The target was the stress-response A/B barrel domain-containing protein from Stachybotrys.

Target sequence: MAVIHIVLFKFKAAVSQSHKSTFMSQLKALRMLPCVLDNLLFVGGPSITTPIEKSQGYEISLVSFHPDADALAAVTSTYLWPYKEDVVRFDFEVPEDDEEVLRGLARLWVKDTNA

Starting nanobody, numbered sequentially along the chain: QVKLEESGGGLVQAGGSLRLSCAASGRTDSIVLVGWFRQTPGKERELVAAIFSDNGITHYADSVKGRFTISRDNAKSTVYLQMNSLKPEDTAVYYCAAFLSDTDRYYWGPGTQVTVSS

Folding the sequences together gives this model.
């Protein structure tokens, strides 16, 4: 059963924008790992939520897709070092009746350019 | 600039062993991850093994777990792939790749051929 992994990161005020950018790059490096389903790993931020207070100070997000729970555990062990002062994590199994939706998403992310 | 050079490929009998090396030169302090990929004609490159620079954590494709070991020598800026119990199905061009934090891109070596005969 495929698993969706969602993490929100909050940083102390002293953490520089350069450190945050480096952390985003380190998360992006995970994308090609075999524990990530079809390279489906997204790193995003800043929040565009309106009003911004609803984001509760979280600035960077990771959303990734994994073949199963063991694959998820493998990826989460990889980013243990970081400047994560506070995180919210939410992981769930993709319901059987949503598997076709997931396959459709994967097709949207397949390269459709000459590069 | 980062430059990657693979070595150690060649012809080996099934059940044999080979050790690939990936030497990195140039700007190496931005390397986040080094991986070995392989490609057979007509197929997409697949990741075989990867190692993270900061913490040394490794990842393997299921098809090579228990047979292949990725390791690094930071003093030489070199990453190794020890391939044991080789099978004909392991025949491929093996590529070293590095992900750099300053560009958010993978950089690739030219590849080395590994051929496993029965």
């Amino acid at each position: 059963m495929a698993v969706i992994h969602i993490v929100l990161f909050k940083f102390k005020a002293a953490v520089s924008q350069s450190h945050k950018s480096t952390f985003m790059s380190q998360l992006k490096a995970l994308r090609m790992l075999p524990c990530v389903l079809d390279n489906l790993l997204f790193v995003g931020g800043p929040s565009i939520t309106t009003p911004i207070e609803k984001s509760q100070g979280y600035e960077i997000s990771l959303v990734s897709f994994h073949p199963d729970a063991d694959a998820l555990a493998a990826v989460t062990s990889t980013y243990l070092w970081p400047y994560k002062e506070d995180v919210v994590r939410f992981d769930f199994e993709v319901p059987e009746d949503d598997e076709e939706v997931l396959r459709g998403l994967a097709r949207l992310w397949v390269k459709d350019t000459n590069a | 600039q980062v430059k990657l050079e693979e070595s150690g490929g060649g012809l080996v009998q099934a059940g044999g062993s080979l050790r690939l090396s990936c030497a990195a030169s140039g700007r190496t302090d931005s390397i986040v991850l080094v991986g070995w990929f392989r490609q057979t004609p007509g197929k997409e490159r697949e990741l075989v093994a990867a190692i993270f620079s900061d913490n040394g954590i490794t990842h393997y494709a299921d098809s090579v777990k228990g047979r292949f070991t990725i390791s690094r020598d930071n003093a030489k800026s070199t990453v190794y792939l020890q391939m044991n119990s080789l099978k004909p199905e392991d025949t491929a061009v093996y590529y070293c790749a590095a992900f750099l934090s300053d560009t958010d891109r993978y950089y690739w070596g030219p590849g080395t051929q590994v051929t496993v005969s029965s």

No binder was made or assayed, and all structures and binding effects were computed.

In the first round, N55G/F99Y appeared to leave the binder far worse at binding in the model. In the starting design, the initial reference, CDR2 Asn55 hydrogen-bonded to the backbone of target Thr78, and CDR3 Phe99 lay against target Ser25, Lys28 and Ala29. Glycine cannot form that side-chain bond, but the variant could not be placed reliably, so the cause remained uncertain.

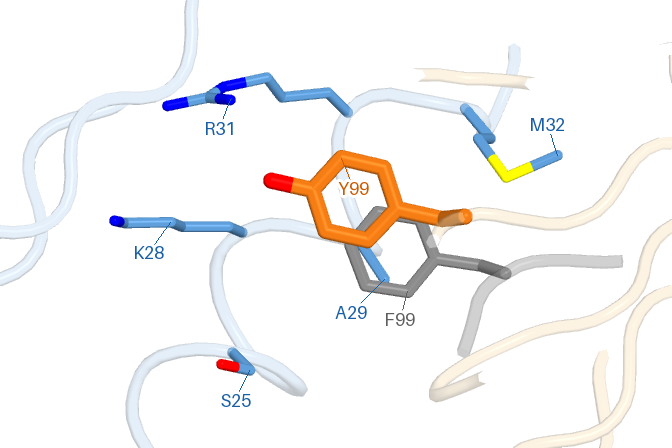
F99Y is shown with target Ser25, Lys28 and Ala29, the old side chain in gray, the new in orange and the target in blue. The close-ups each come from a single predicted structure, whose polar contacts are dashed; the description keeps to bonds found in a majority of the models.

The N55W/F99Y variant was predicted to perform worse than the reference, and its position was also uncertain. Alongside Tyr99, tryptophan at 55 cost less than glycine had, perhaps because it retained some surface for contact.

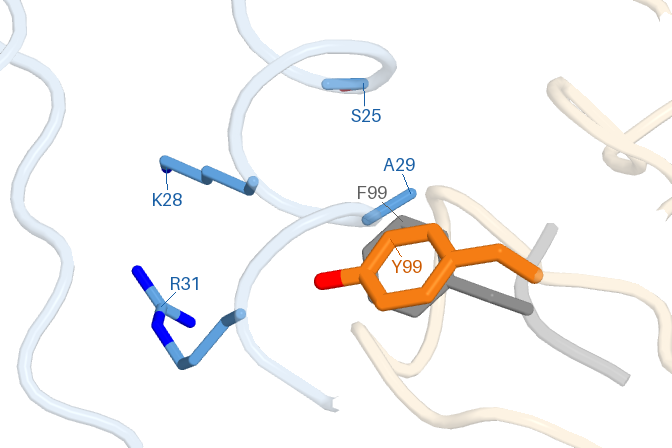
F99Y is shown with target Ser25, Lys28, Ala29 and Arg31.

With F99V/S101K, predicted binding suffered severely, and no dependable complex emerged. Valine probably covered less of the target helix than Phe99. CDR3 Ser101 had bonded to target Ser25 through its backbone, which lysine could in principle still do.

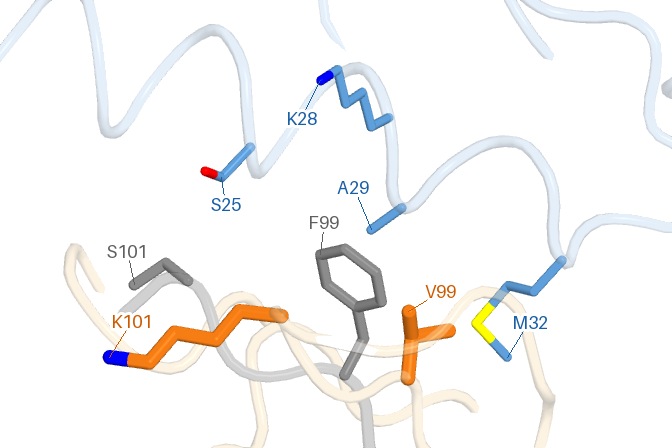
F99V/S101K is shown with target Ser25, Lys28, Ala29 and Met32.

Introducing S101N/Y106W resulted in a large computed loss of binding. CDR3 Tyr106 had hydrogen-bonded to the backbone of target Ala29 and rested against target Met32. The bulkier, hydroxyl-free tryptophan may have fitted poorly, although the new contacts were unresolved.

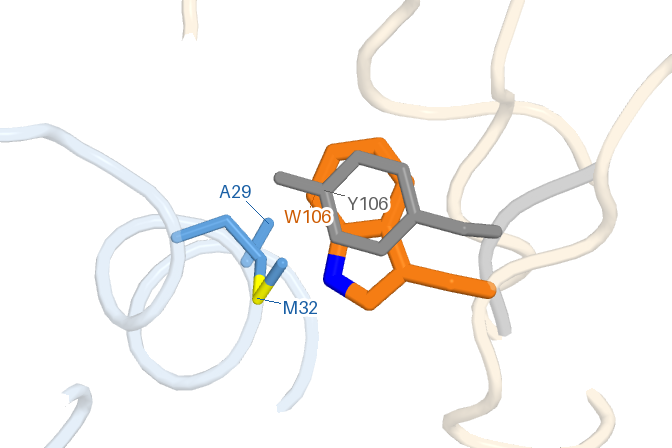
Y106W is shown with target Ala29 and Met32.

D54M/D104Y rendered the binder far less potent in the prediction, with no clear binding mode. CDR2 Asp54 had hydrogen-bonded to target Gln26, while CDR3 Asp104 had bonded to target Ser25 and formed a salt bridge with target Lys28. Removing that charge pair was a plausible cause.

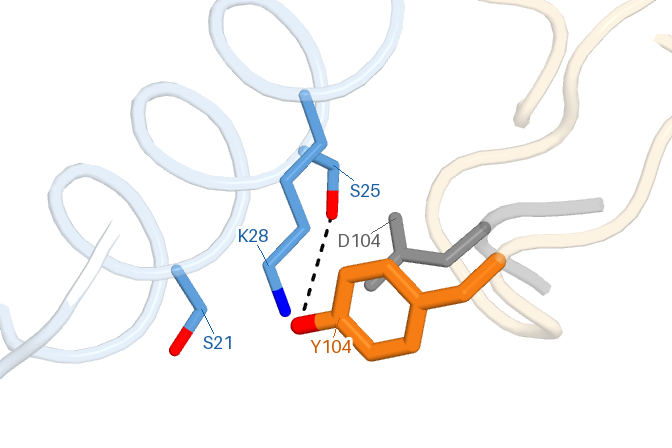
D104Y is shown with target Ser21, Ser25 and Lys28.

In the model, I57G/F99A appeared to weaken binding greatly. The replacements stripped away the hydrophobic bulk with which CDR2 Ile57 met target Thr78 and Phe99 met the helix around target Ala29, which may explain why no settled orientation was found.

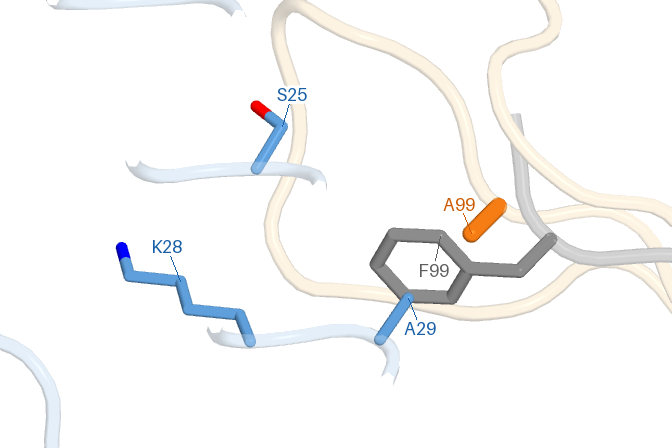
F99A is shown with target Ser25, Lys28 and Ala29.

The F52L/I57T variant was expected to perform worse than the reference. CDR2 Phe52 had nestled among target Leu30, Leu33 and Thr78. Leucine was smaller than that ring and threonine more polar than Ile57, but an unreliable structure left their effects unclear.

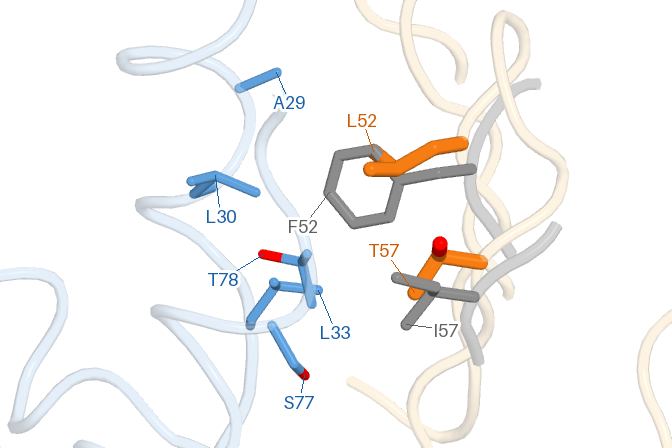
F52L/I57T is shown with target Leu30, Leu33 and Thr78.

With F52I/D54Q, predicted binding improved, and this variant became the reference. Ile52 retained only target Thr78 from the ring's contacts, while Gln54 preserved the hydrogen bond to target Gln26. The binder's Leu33, in CDR1, gained contact with the target's Leu33, possibly offsetting the smaller side chain. Neither the ring at 52 nor the charge at 54 therefore seemed essential.

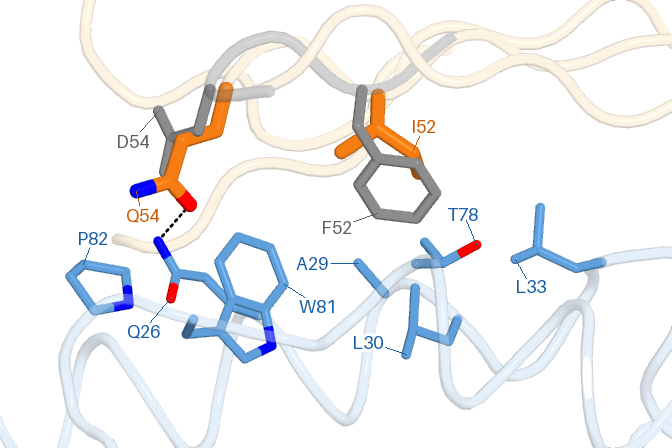
F52I/D54Q is shown with target Gln26, Leu30, Leu33 and Thr78.

Adding S101D/Y106N led to a steep loss of predicted binding and an ill-defined complex. Asparagine was probably too short and polar to replace Tyr106 against target Ala29 and Met32, while Asp101 brought another negative charge near the binder's Asp104.

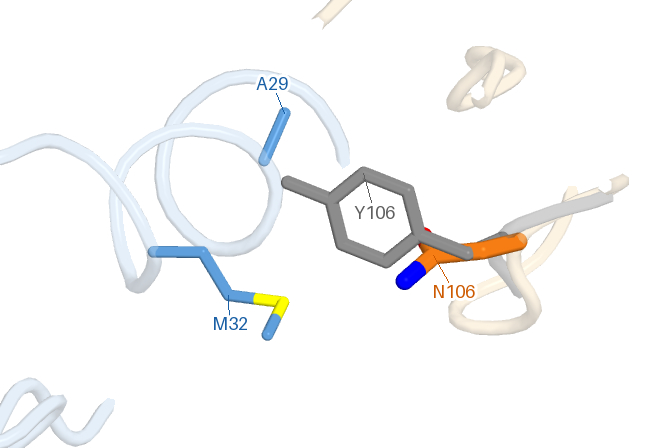
Y106N is overlaid on the reference structure beside target Ala29 and Met32.

L33D/S101N made the binder far less potent in the model, with no trustworthy placement. The binder's Leu33 had contacted target Ala29 and Leu33, a nonpolar surface unlikely to accommodate a carboxylate, although Asn101 may also have contributed.

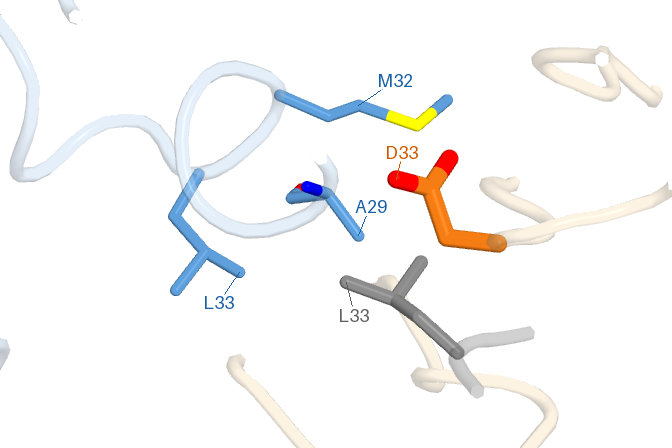
L33D is shown with target Ala29, Met32 and Leu33.

In the model, I52M/Q54W appeared to leave the binder better at binding, and both replacements were carried forward. The longer, flexible Met52 reached target Leu33 as well as Thr78, and Trp54 lay against target Gln26 in place of the hydrogen bond. Binder Asp104 gained close contact with target Lys28, whereas binder Val32 lost target Ala29 and the two Leu33 residues separated. Broader nonpolar coverage by CDR2 may have outweighed these losses.

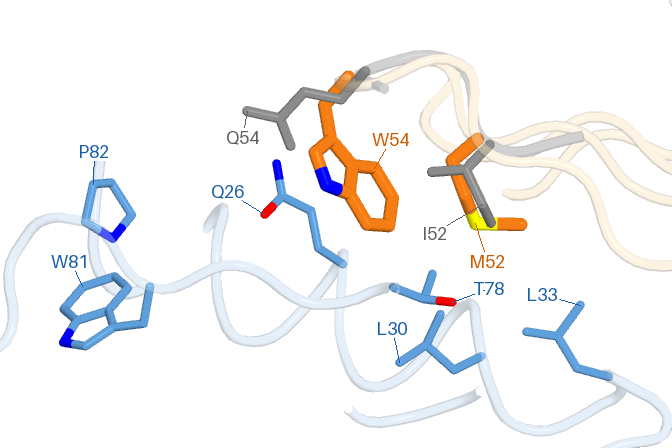
I52M/Q54W is shown with target Gln26, Leu33 and Thr78.

The H59P/Y106S variant was predicted to perform far worse than the reference. CDR2 His59 had contacted target Leu33 and Ala74 and hydrogen-bonded to target Thr78, whereas proline only grazed that leucine. Ser106 still met target Met32 but lost the bond to the Ala29 backbone. New contacts from binder Leu33 and Phe99 to target Met32 apparently did not compensate.

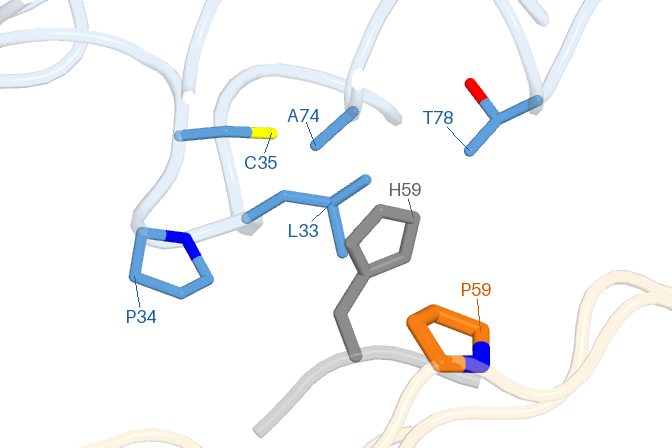
H59P is shown with target Leu33, Ala74 and Thr78.

With V32L/S101R, computed binding improved, and the variant became the reference. In CDR1, Leu32 extended valine's contact with target Gln26 to Ser25. Arg101 kept the backbone bond to target Ser25 and also reached Thr22, while binder Asp104 drew against target Ser25. Together, the longer side chains appeared to cover more of this helix.

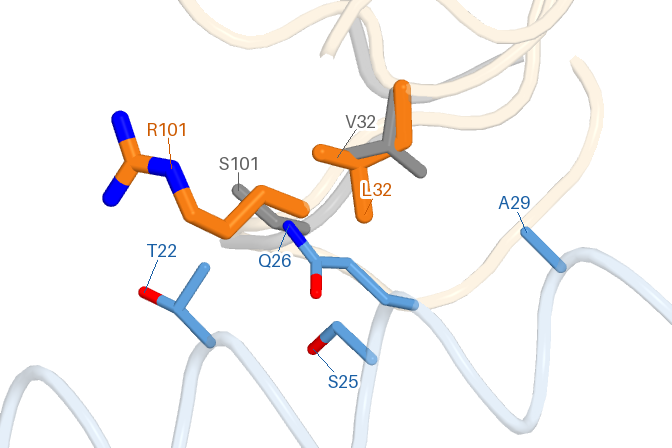
V32L/S101R is shown with target Thr22, Ser25 and Gln26.

Introducing L32K/F99A resulted in a large predicted loss of binding, and the orientation became uncertain. Lysine put a charge where Leu32 had met target Ser25 and Gln26, and alanine again removed the ring lying over target Lys28 and Ala29. Either could have been responsible.

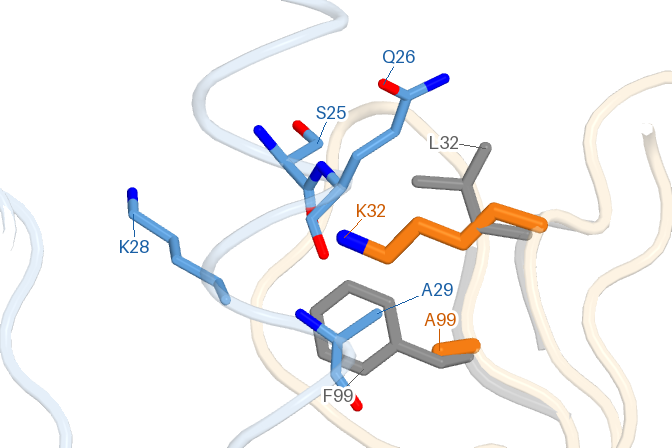
L32K/F99A is overlaid on the reference structure beside target Ser25, Gln26, Lys28 and Ala29.

A50P/F99L rendered the binder much less potent in the prediction, leaving no credible complex. CDR2 Ala50 had only brushed target Leu33, so proline may have acted by distorting the binder's strand. Leucine kept position 99 hydrophobic but lacked the flat face that Phe99 presented to target Lys28 and Ala29.

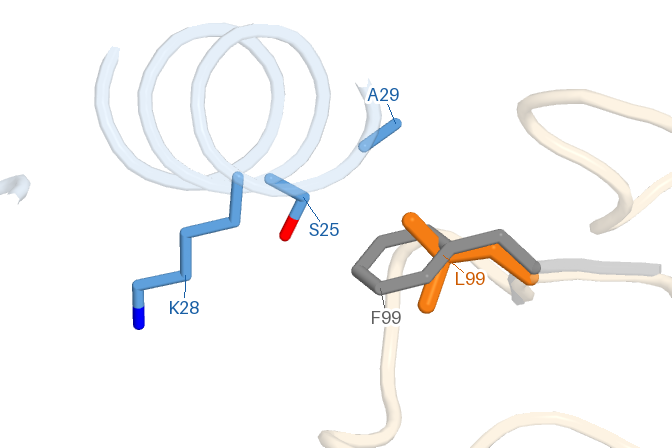
F99L is overlaid on the reference structure beside target Ser25, Lys28 and Ala29.

In the model, W54Q/R101Y appeared to leave the binder far worse at binding. It removed the indole beside target Gln26 and the arginine that reached target Thr22. Gln54 had been tolerated earlier, which cast suspicion on Tyr101, but the structure was too uncertain to confirm this.

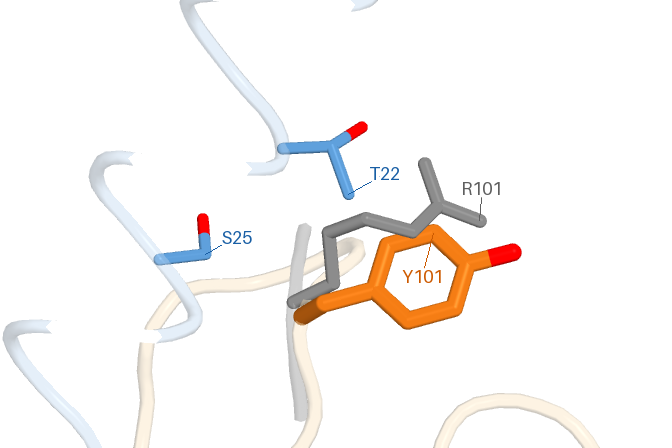
R101Y is shown with target Thr22 and Ser25.

The best design carried V32L/F52M/D54W/S101R. It had a confidently modelled interface and was predicted to bind far better than the starting nanobody.

Final sequence: QVKLEESGGGLVQAGGSLRLSCAASGRTDSILLVGWFRQTPGKERELVAAIMSWNGITHYADSVKGRFTISRDNAKSTVYLQMNSLKPEDTAVYYCAAFLRDTDRYYWGPGTQVTVSS

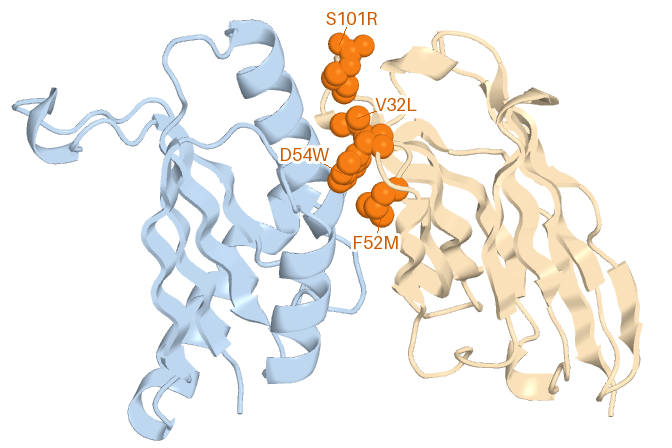
The final complex is shown with the target in pale blue, the binder in pale orange and the replaced side chains as orange spheres.

Overall, the predictions favored broad side-chain coverage of the target helix around Ser25 and Ala29, supported by polar anchors. On the binder, this meant leucine at 32 and tryptophan at 54 against target Gln26, arginine at 101 reaching target Thr22, Leu33 and Phe99 over target Ala29, and Asp104 paired with target Lys28. Around target Leu33 and Thr78, they favored flexible, nonpolar Met52 alongside Ile57, with Asn55 and His59 supplying hydrogen bonds. Binder Tyr106 and framework Phe37 covered target Met32, and framework Leu47 met target Pro34; these framework positions were never varied.

The predictions disfavored charges at binder positions 32 and 33, proline at 50 or 59, truncation at 55 or 57, and loss of the acid at 104. Every variant replacing Phe99 or Tyr106 fared worse, as did those with lysine, asparagine, aspartate or tyrosine at 101. Because all replacements were made in pairs, these preferences for individual positions remained inferences.